Scientist: The target is a DUF1062 domain-containing protein from the Terrabacteria group, possibly just one domain of it.

Target sequence: MAFANPKNSIRRCKLSYTNRDENSNTPNESFKVIRKCSVCGKKSIFVNSNKFRVNANGNRIDIWLIYQCRKCKHTYNLTIYERLKKDTLSLELYTSFMENDETLAREYGTDKSIFVKNKAVIDMSSKGGR

Starting nanobody sequence: QVQLVESGGGLVQAGGSLRLSCAASGFTFRINIMAWYRQAPGKEREWVAAIKTATGSTKYADSVKGRFTISRDNAKNTVYLQMNSLKPEDTAVYYCYVLSRRPYWGQGTQVTVSA

The two are predicted to dock like this:
Amino acid sequence: MAFANPKNSIRRCKLSYTNRDENSNTPNESFKVIRKCSVCGKKSIFVNSNKFRVNANGNRIDIWLIYQCRKCKHTYNLTIYERLKKDTLSLELYTSFMENDETLAREYGTDKSIFVKNKAVIDMSSKGGR
Amino acid sequence: QVQLVESGGGLVQAGGSLRLSCAASGFTFRINIMAWYRQAPGKEREWVAAIKTATGSTKYADSVKGRFTISRDNAKNTVYLQMNSLKPEDTAVYYCYVLSRRPYWGQGTQVTVSA
Repeated sequence: MAFANPKNSIRRCKLSYTNRDENSNTPNESFKVIRKCSVCGKKSIFVNSNKFRVNANGNRIDIWLIYQCRKCKHTYNLTIYERLKKDTLSLELYTSFMENDETLAREYGTDKSIFVKNKAVIDMSSKGGR
Repeated sequence: QVQLVESGGGLVQAGGSLRLSCAASGFTFRINIMAWYRQAPGKEREWVAAIKTATGSTKYADSVKGRFTISRDNAKNTVYLQMNSLKPEDTAVYYCYVLSRRPYWGQGTQVTVSA
């Protein structure tokens, strides 16, 4: 099954300029995760790398948010979407994941539900959240 | 029970305007992206516009830029599509789409633009 592909993305991105949030709010920082790092061998803080991992297998897509040990950069991938059908994404949305839209990645890192889904322990020590 | 309910479709003359609404209810998870898709008879479903719910950042398909505006009510899980300068080519069933833990689709609302 092919993408839900409306067309090409010819530039003329003047609208991306006007597409910014009209409010002056700044998104909260991504949560940090506490977990044992298999490379460091001890409990460490993992931070949002603002990058996605995307795997396409047939007409299904898996998407993870990549977290990294703050000390050694060993990765810990949080599952965002499992077996998402390609026809549920426009080419533009799919490209946002493939090209690591950093604002989108940071936004996912502010959503407590993905940490619950992944059984991840959020670092509540005042950094990365409210 | 997750539900997406579209409204605001109808018949309008070319050059006219319509405002579509999509009310999202039953979500216990954060909604990340809300969007509109459309499907004309005999054609593939195509993306129209999307809004990132945390920032309000928007993106549009080239065919609707400058004519359509997607917006969200901050107090509700409701997204709107303001469609101005409508053309017969905009005739389609318009579907609300929400990407949360997984994709969710509405049942669609018909928009018909007469010459």

Colleague: All the structures and outcomes here are computer predictions, with no experiment to confirm them.

Scientist: The first round is L99G, numbering sequentially along each chain. The binder's L99, in CDR3, rests against the target's Y81 and F97. Should I expect better or worse binding?

Colleague: Worse, by the prediction, so the starting design remains the template. No reliable binding arrangement emerges. Glycine has no side chain to cover those aromatic rings, and it may also loosen the loop.

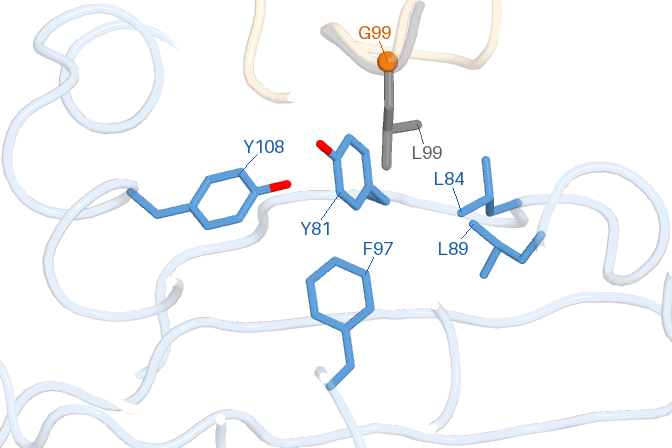
L99G overlaid on the template's pose near Y81 and F97, with the old side chain gray, the new residue orange and target residues blue. Dashes in these pictures mark polar contacts in a single prediction; the text follows the consensus of the predictions, so the two can differ.

Scientist: Next is Y97W. The binder's Y97, also in CDR3, touches the target's T88 and hydrogen-bonds to its backbone. Up, down or flat?

Colleague: Predicted binding goes down, and the variant's placement is uncertain. Tryptophan is still aromatic, but it is bulkier and lacks the hydroxyl that probably makes that bond.

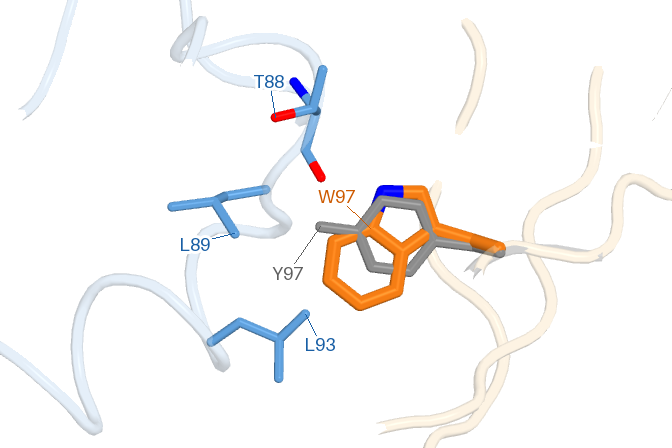
Y97W overlaid on the template's pose near target T88, L89 and L93.

Scientist: What's your verdict on F29H, in CDR1, where the phenylalanine lies against the target's S113?

Colleague: A predicted hindrance on this template, with no dependable pose. Histidine offers a smaller, more polar ring, but the contacts don't show why that costs anything here.

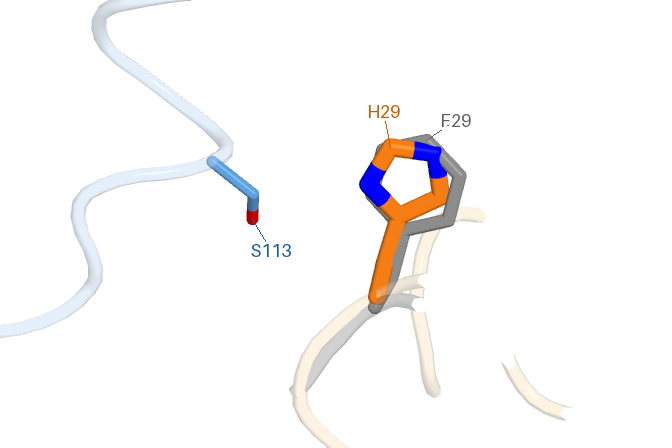
F29H overlaid on the template's pose beside target S113.

Scientist: The binder's S57, in CDR2, has no consistent contact with the target. Would S57Q bind better or worse?

Colleague: Worse; modelled binding drops, and the complex becomes uncertain. Glutamine is longer than serine, but there is no established contact to lose, so the cause is unclear.

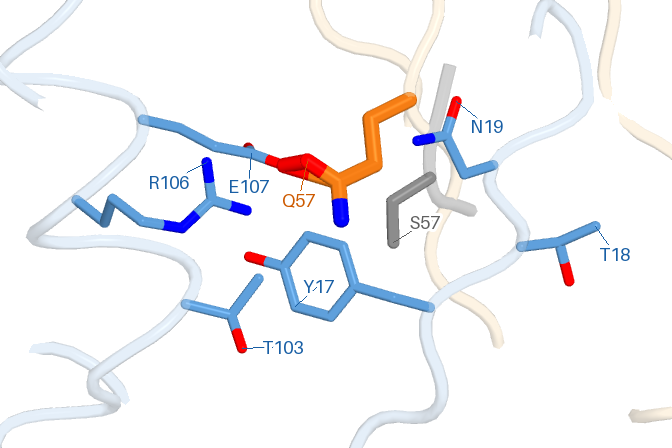
S57Q with target residues including T18, N19, R106 and E107.

Scientist: Back to the leucine that meets the target's Y81 and F97. Which way does L99V move binding?

Colleague: Down, in the prediction, without a trustworthy pose. Valine is hydrophobic but shorter, and it branches right beside the backbone, so it may fail to reach the rings as leucine does.

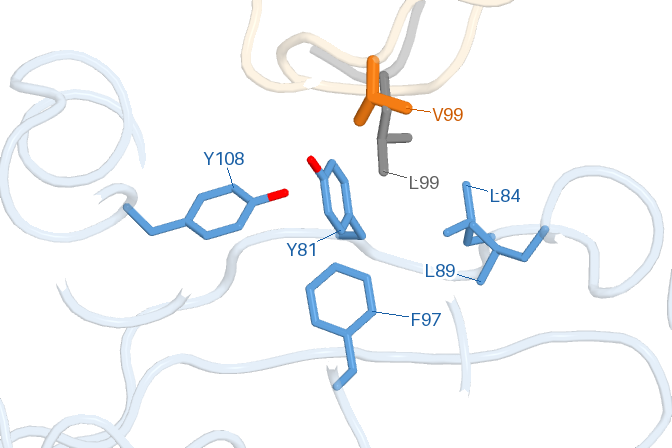
L99V overlaid on the template's pose near target Y81 and F97.

Scientist: Is I33D a help or a hindrance? That CDR1 isoleucine sits against the target's L93.

Colleague: It's expected to be a hindrance, and no convincing complex forms. Aspartate brings a charge to a hydrophobic contact, where it would probably shed water without gaining a partner.

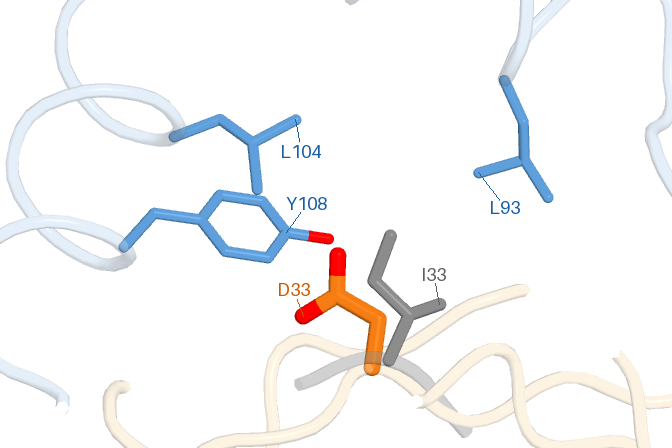
I33D overlaid on the template's pose near target L93, L104 and Y108.

Scientist: Suppose I order P103E. The CDR3 proline nestles against the target's L84 and T88. Better or worse than the template?

Colleague: Predicted to be worse, with the docking unresolved. Proline supplies a compact nonpolar surface and restrains the backbone. A flexible, charged glutamate gives up both, and either loss could matter.

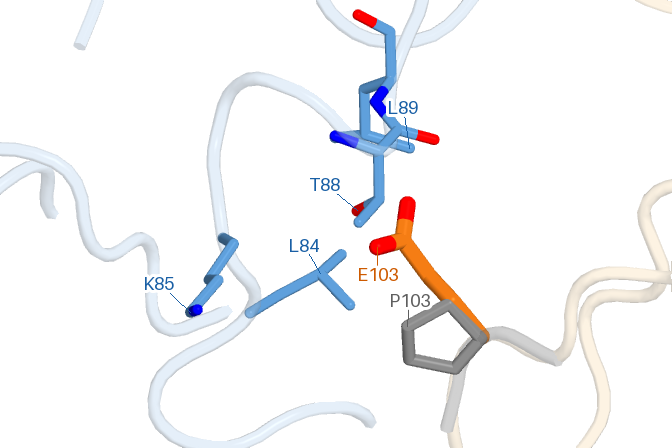
P103E overlaid on the template's pose near target L84 and T88.

Scientist: Now R30S, in CDR1. The arginine lies against the target's D111, forms a salt bridge with it, and hydrogen-bonds to the backbone of E107. Up, down or flat?

Colleague: Computed binding is down, and the binder finds no clear position. Serine is short and neutral, so it can't supply the salt bridge and is unlikely to span the same gap.

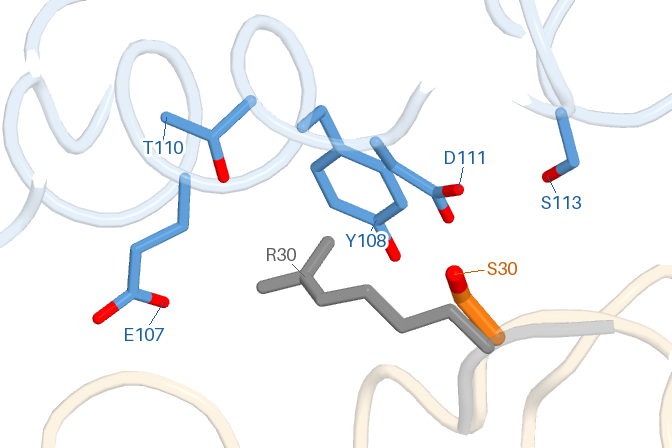
R30S overlaid on the template's pose near target E107 and D111.

Scientist: How would you judge T55N? This CDR2 threonine touches the target's T103.

Colleague: A hindrance, according to the prediction, which gives no reliable pose. Asparagine stays polar but lacks threonine's methyl group and branched shape, which may be what fits here.

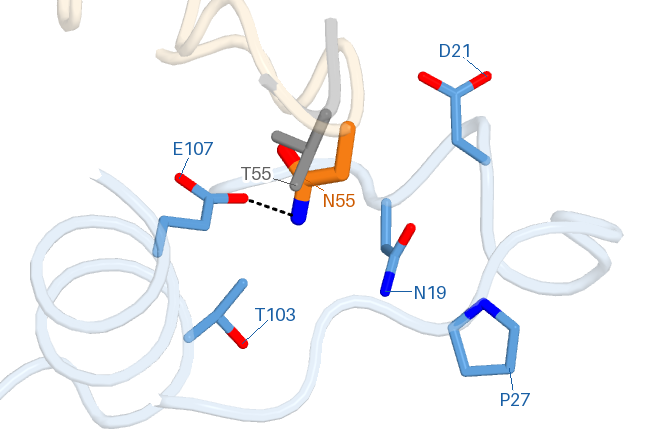
T55N with target residues including P27, T103 and E107.

Scientist: R30P replaces the same arginine that holds the target's D111 and the E107 backbone. Does binding improve or drop?

Colleague: It's predicted to drop, leaving the arrangement in doubt. Proline has neither a charge nor a hydrogen-bond donor, and it may bend CDR1. Together with serine, it suggests that arginine's long, positive side chain matters.

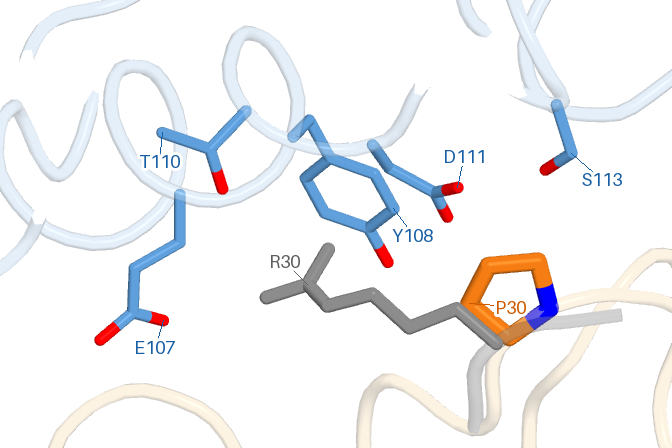
R30P overlaid on the template's pose near target E107 and D111.

Scientist: L99I swaps the leucine against the target's Y81 and F97 for its isomer. Up, down or flat?

Colleague: Down again in the prediction, with no settled pose. Isoleucine matches leucine's size but branches early, like valine. With glycine, valine and isoleucine all losing, I infer that this spot needs leucine's shape as well as its hydrophobicity.

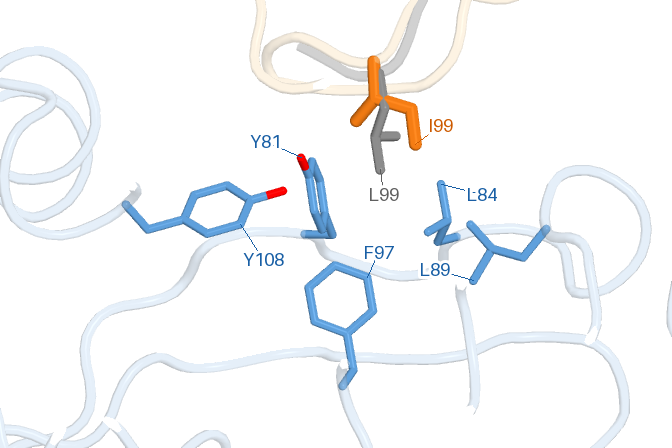
L99I overlaid on the template's pose near target Y81 and F97.

Scientist: And your verdict on Y97H, at the tyrosine that touches the target's T88 and bonds to its backbone?

Colleague: A predicted hindrance, with no credible placement. Histidine can form hydrogen bonds, but its reach is shorter. Since tryptophan also loses, the site probably favors a hydroxyl held just where tyrosine puts it.

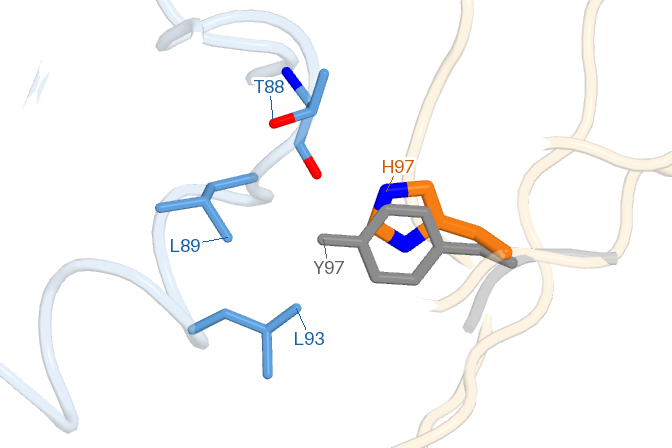
Y97H overlaid on the template's pose near target T88, L89 and L93.

Scientist: In CDR2, the binder's K52 forms a salt bridge with the target's D101. Would K52R bind better or worse?

Colleague: Far better, by the prediction, and it becomes the template. The pose shifts, and R52 keeps the D101 bridge while also lying against the target's L104 and E107. Arginine's broad, flat tip probably covers more of this acidic patch while preserving the positive charge.

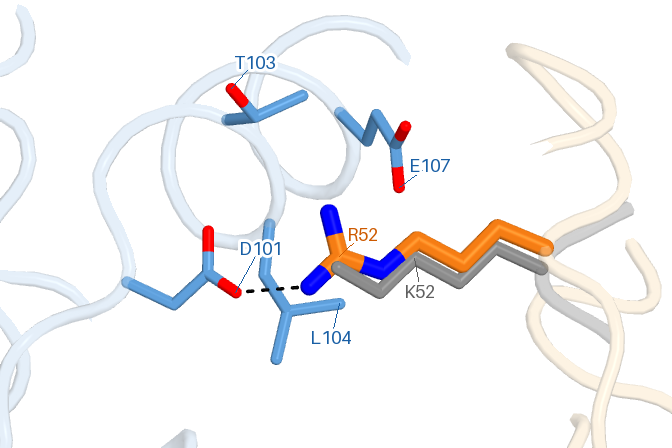
K52R with target D101, T103, L104 and E107.

Scientist: In this template, the binder's T55 touches the target's E107 and hydrogen-bonds to it. Which way does T55D go?

Colleague: Predicted binding goes sharply down, and no dependable pose remains. Aspartate replaces a hydrogen-bond donor with a negative charge beside a glutamate, so repulsion is likely. Neutral asparagine loses on the earlier template too, so threonine's shape may also count.

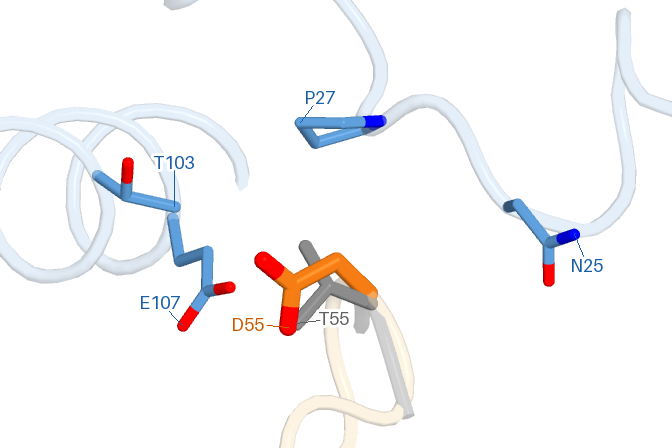
T55D overlaid on the template's pose near target T103 and E107.

Scientist: The binder's R101, in CDR3, only grazes the target's I80 and Y81. Is R101F a help, a hindrance or neither?

Colleague: A large predicted hindrance. The binder repositions, with F101 against the target's K117. Framework Y37 gains a hydrogen bond to the backbone of target T88, but binder T55 loses both its bond and its contact with E107. The new contacts apparently don't repay the disruption at CDR2.

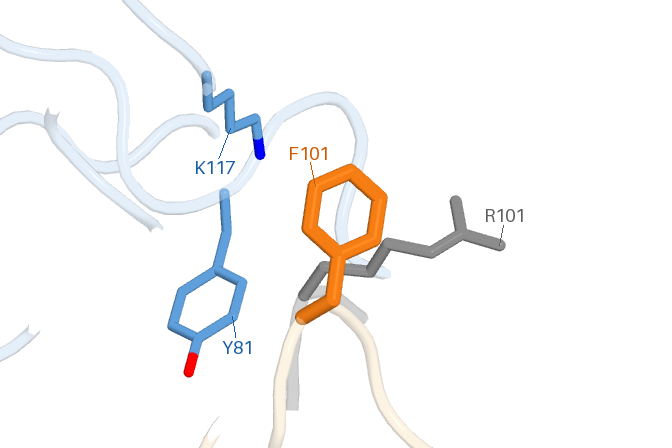
R101F with target Y81 and K117.

Scientist: F29H comes up again, now alongside R52. The phenylalanine still rests on the target's S113. Better or worse than the template?

Colleague: Better this time; predicted binding improves, and F29H+K52R becomes the template. The pose shifts, and H29 still meets S113. A polar ring may suit a serine neighbor, but the contacts don't explain the reversal. The same substitution loses with K52 and wins with R52, so its value appears to depend on the rest of the interface.

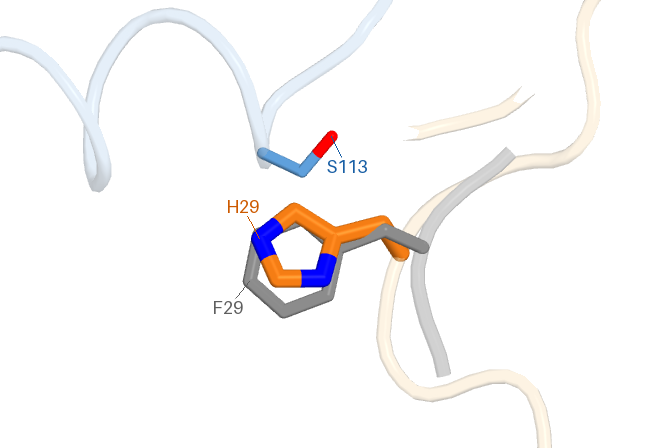
F29H beside target S113.

Scientist: Next, A54R in CDR2. The alanine touches the target's E107, and its backbone hydrogen-bonds to target T26. Up, down or flat?

Colleague: A long way down, as modelled. R54 lies against T26 and E107 and bonds to the backbone of target P27, but it forms no salt bridge. The pose moves, and binder N32 loses its hydrogen bond to target D111. The extra bulk probably displaces the binder, so a nearby acid isn't reason enough to add arginine.

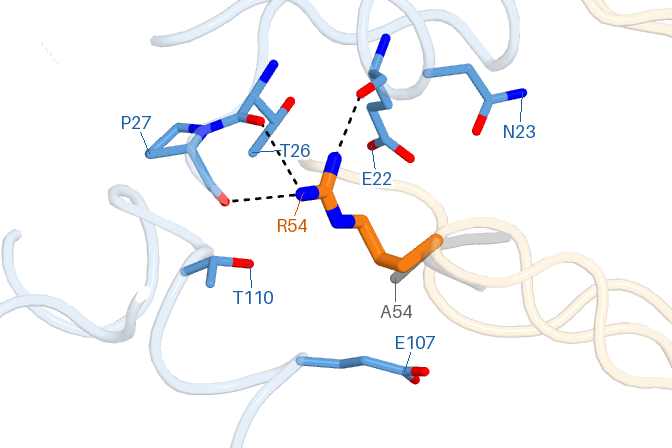
A54R, with the old binder overlaid on the new pose, near target T26, P27 and E107.

Scientist: What about R52E? The arginine now forms salt bridges with the target's D101 and E107, and rests against L104 and E107. Help or hindrance?

Colleague: A severe hindrance in the prediction, with no reliable complex, so the template stands. Glutamate would face acidic residues and probably repel them. That fits the pattern here: lysine serves, arginine does much better, and reversing the charge does much worse.

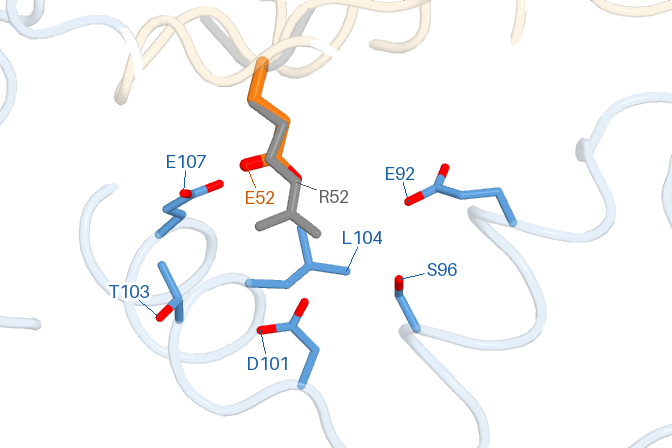
R52E overlaid on the template's pose near target D101, L104 and E107.

Scientist: Which design is best overall?

Colleague: F29H+K52R, which is predicted to bind far better than the start and has a confidently modelled interface.

Final sequence: QVQLVESGGGLVQAGGSLRLSCAASGFTHRINIMAWYRQAPGKEREWVAAIRTATGSTKYADSVKGRFTISRDNAKNTVYLQMNSLKPEDTAVYYCYVLSRRPYWGQGTQVTVSA

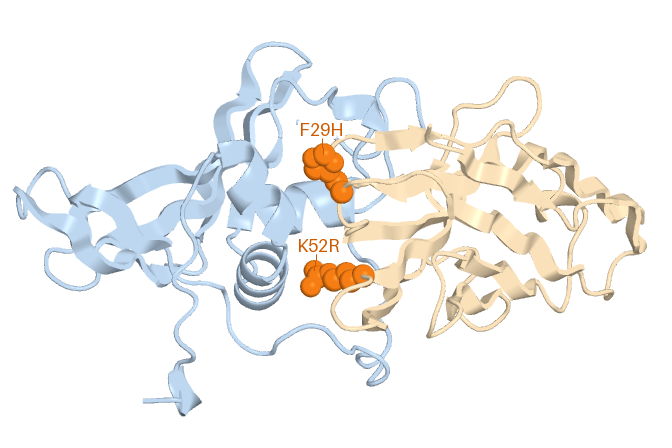
The final complex, with the target pale blue, the binder pale orange and the side chains changed by F29H+K52R as orange spheres.

Scientist: So what does this target want from a binder?

Colleague: The predictions favor well-placed positive charges and hydrogen-bond donors facing its acidic stretch. Binder R52 pairs with target D101 and E107, and binder R30 with D111. Between the large side chains, small ones fit best among those tried: A54 and T55, both against target E107. Binder N32 bonding to target D111 and binder K59 pairing with target E92 also appear, though neither position is varied.

Elsewhere they favor closely fitted shapes: binder L99 against target Y81, I33 against L93, P103 against L84 and T88, and Y97 bonding to the T88 backbone. Histidine at binder position 29 is favored only alongside R52.

They argue against acids at binder positions 33, 52, 55 and 103, against losing R30, and against bulk at 54. Even near matches for L99 or Y97 fare worse. So do S57Q and R101F, which warns against assuming that a residue with little target contact is free to change.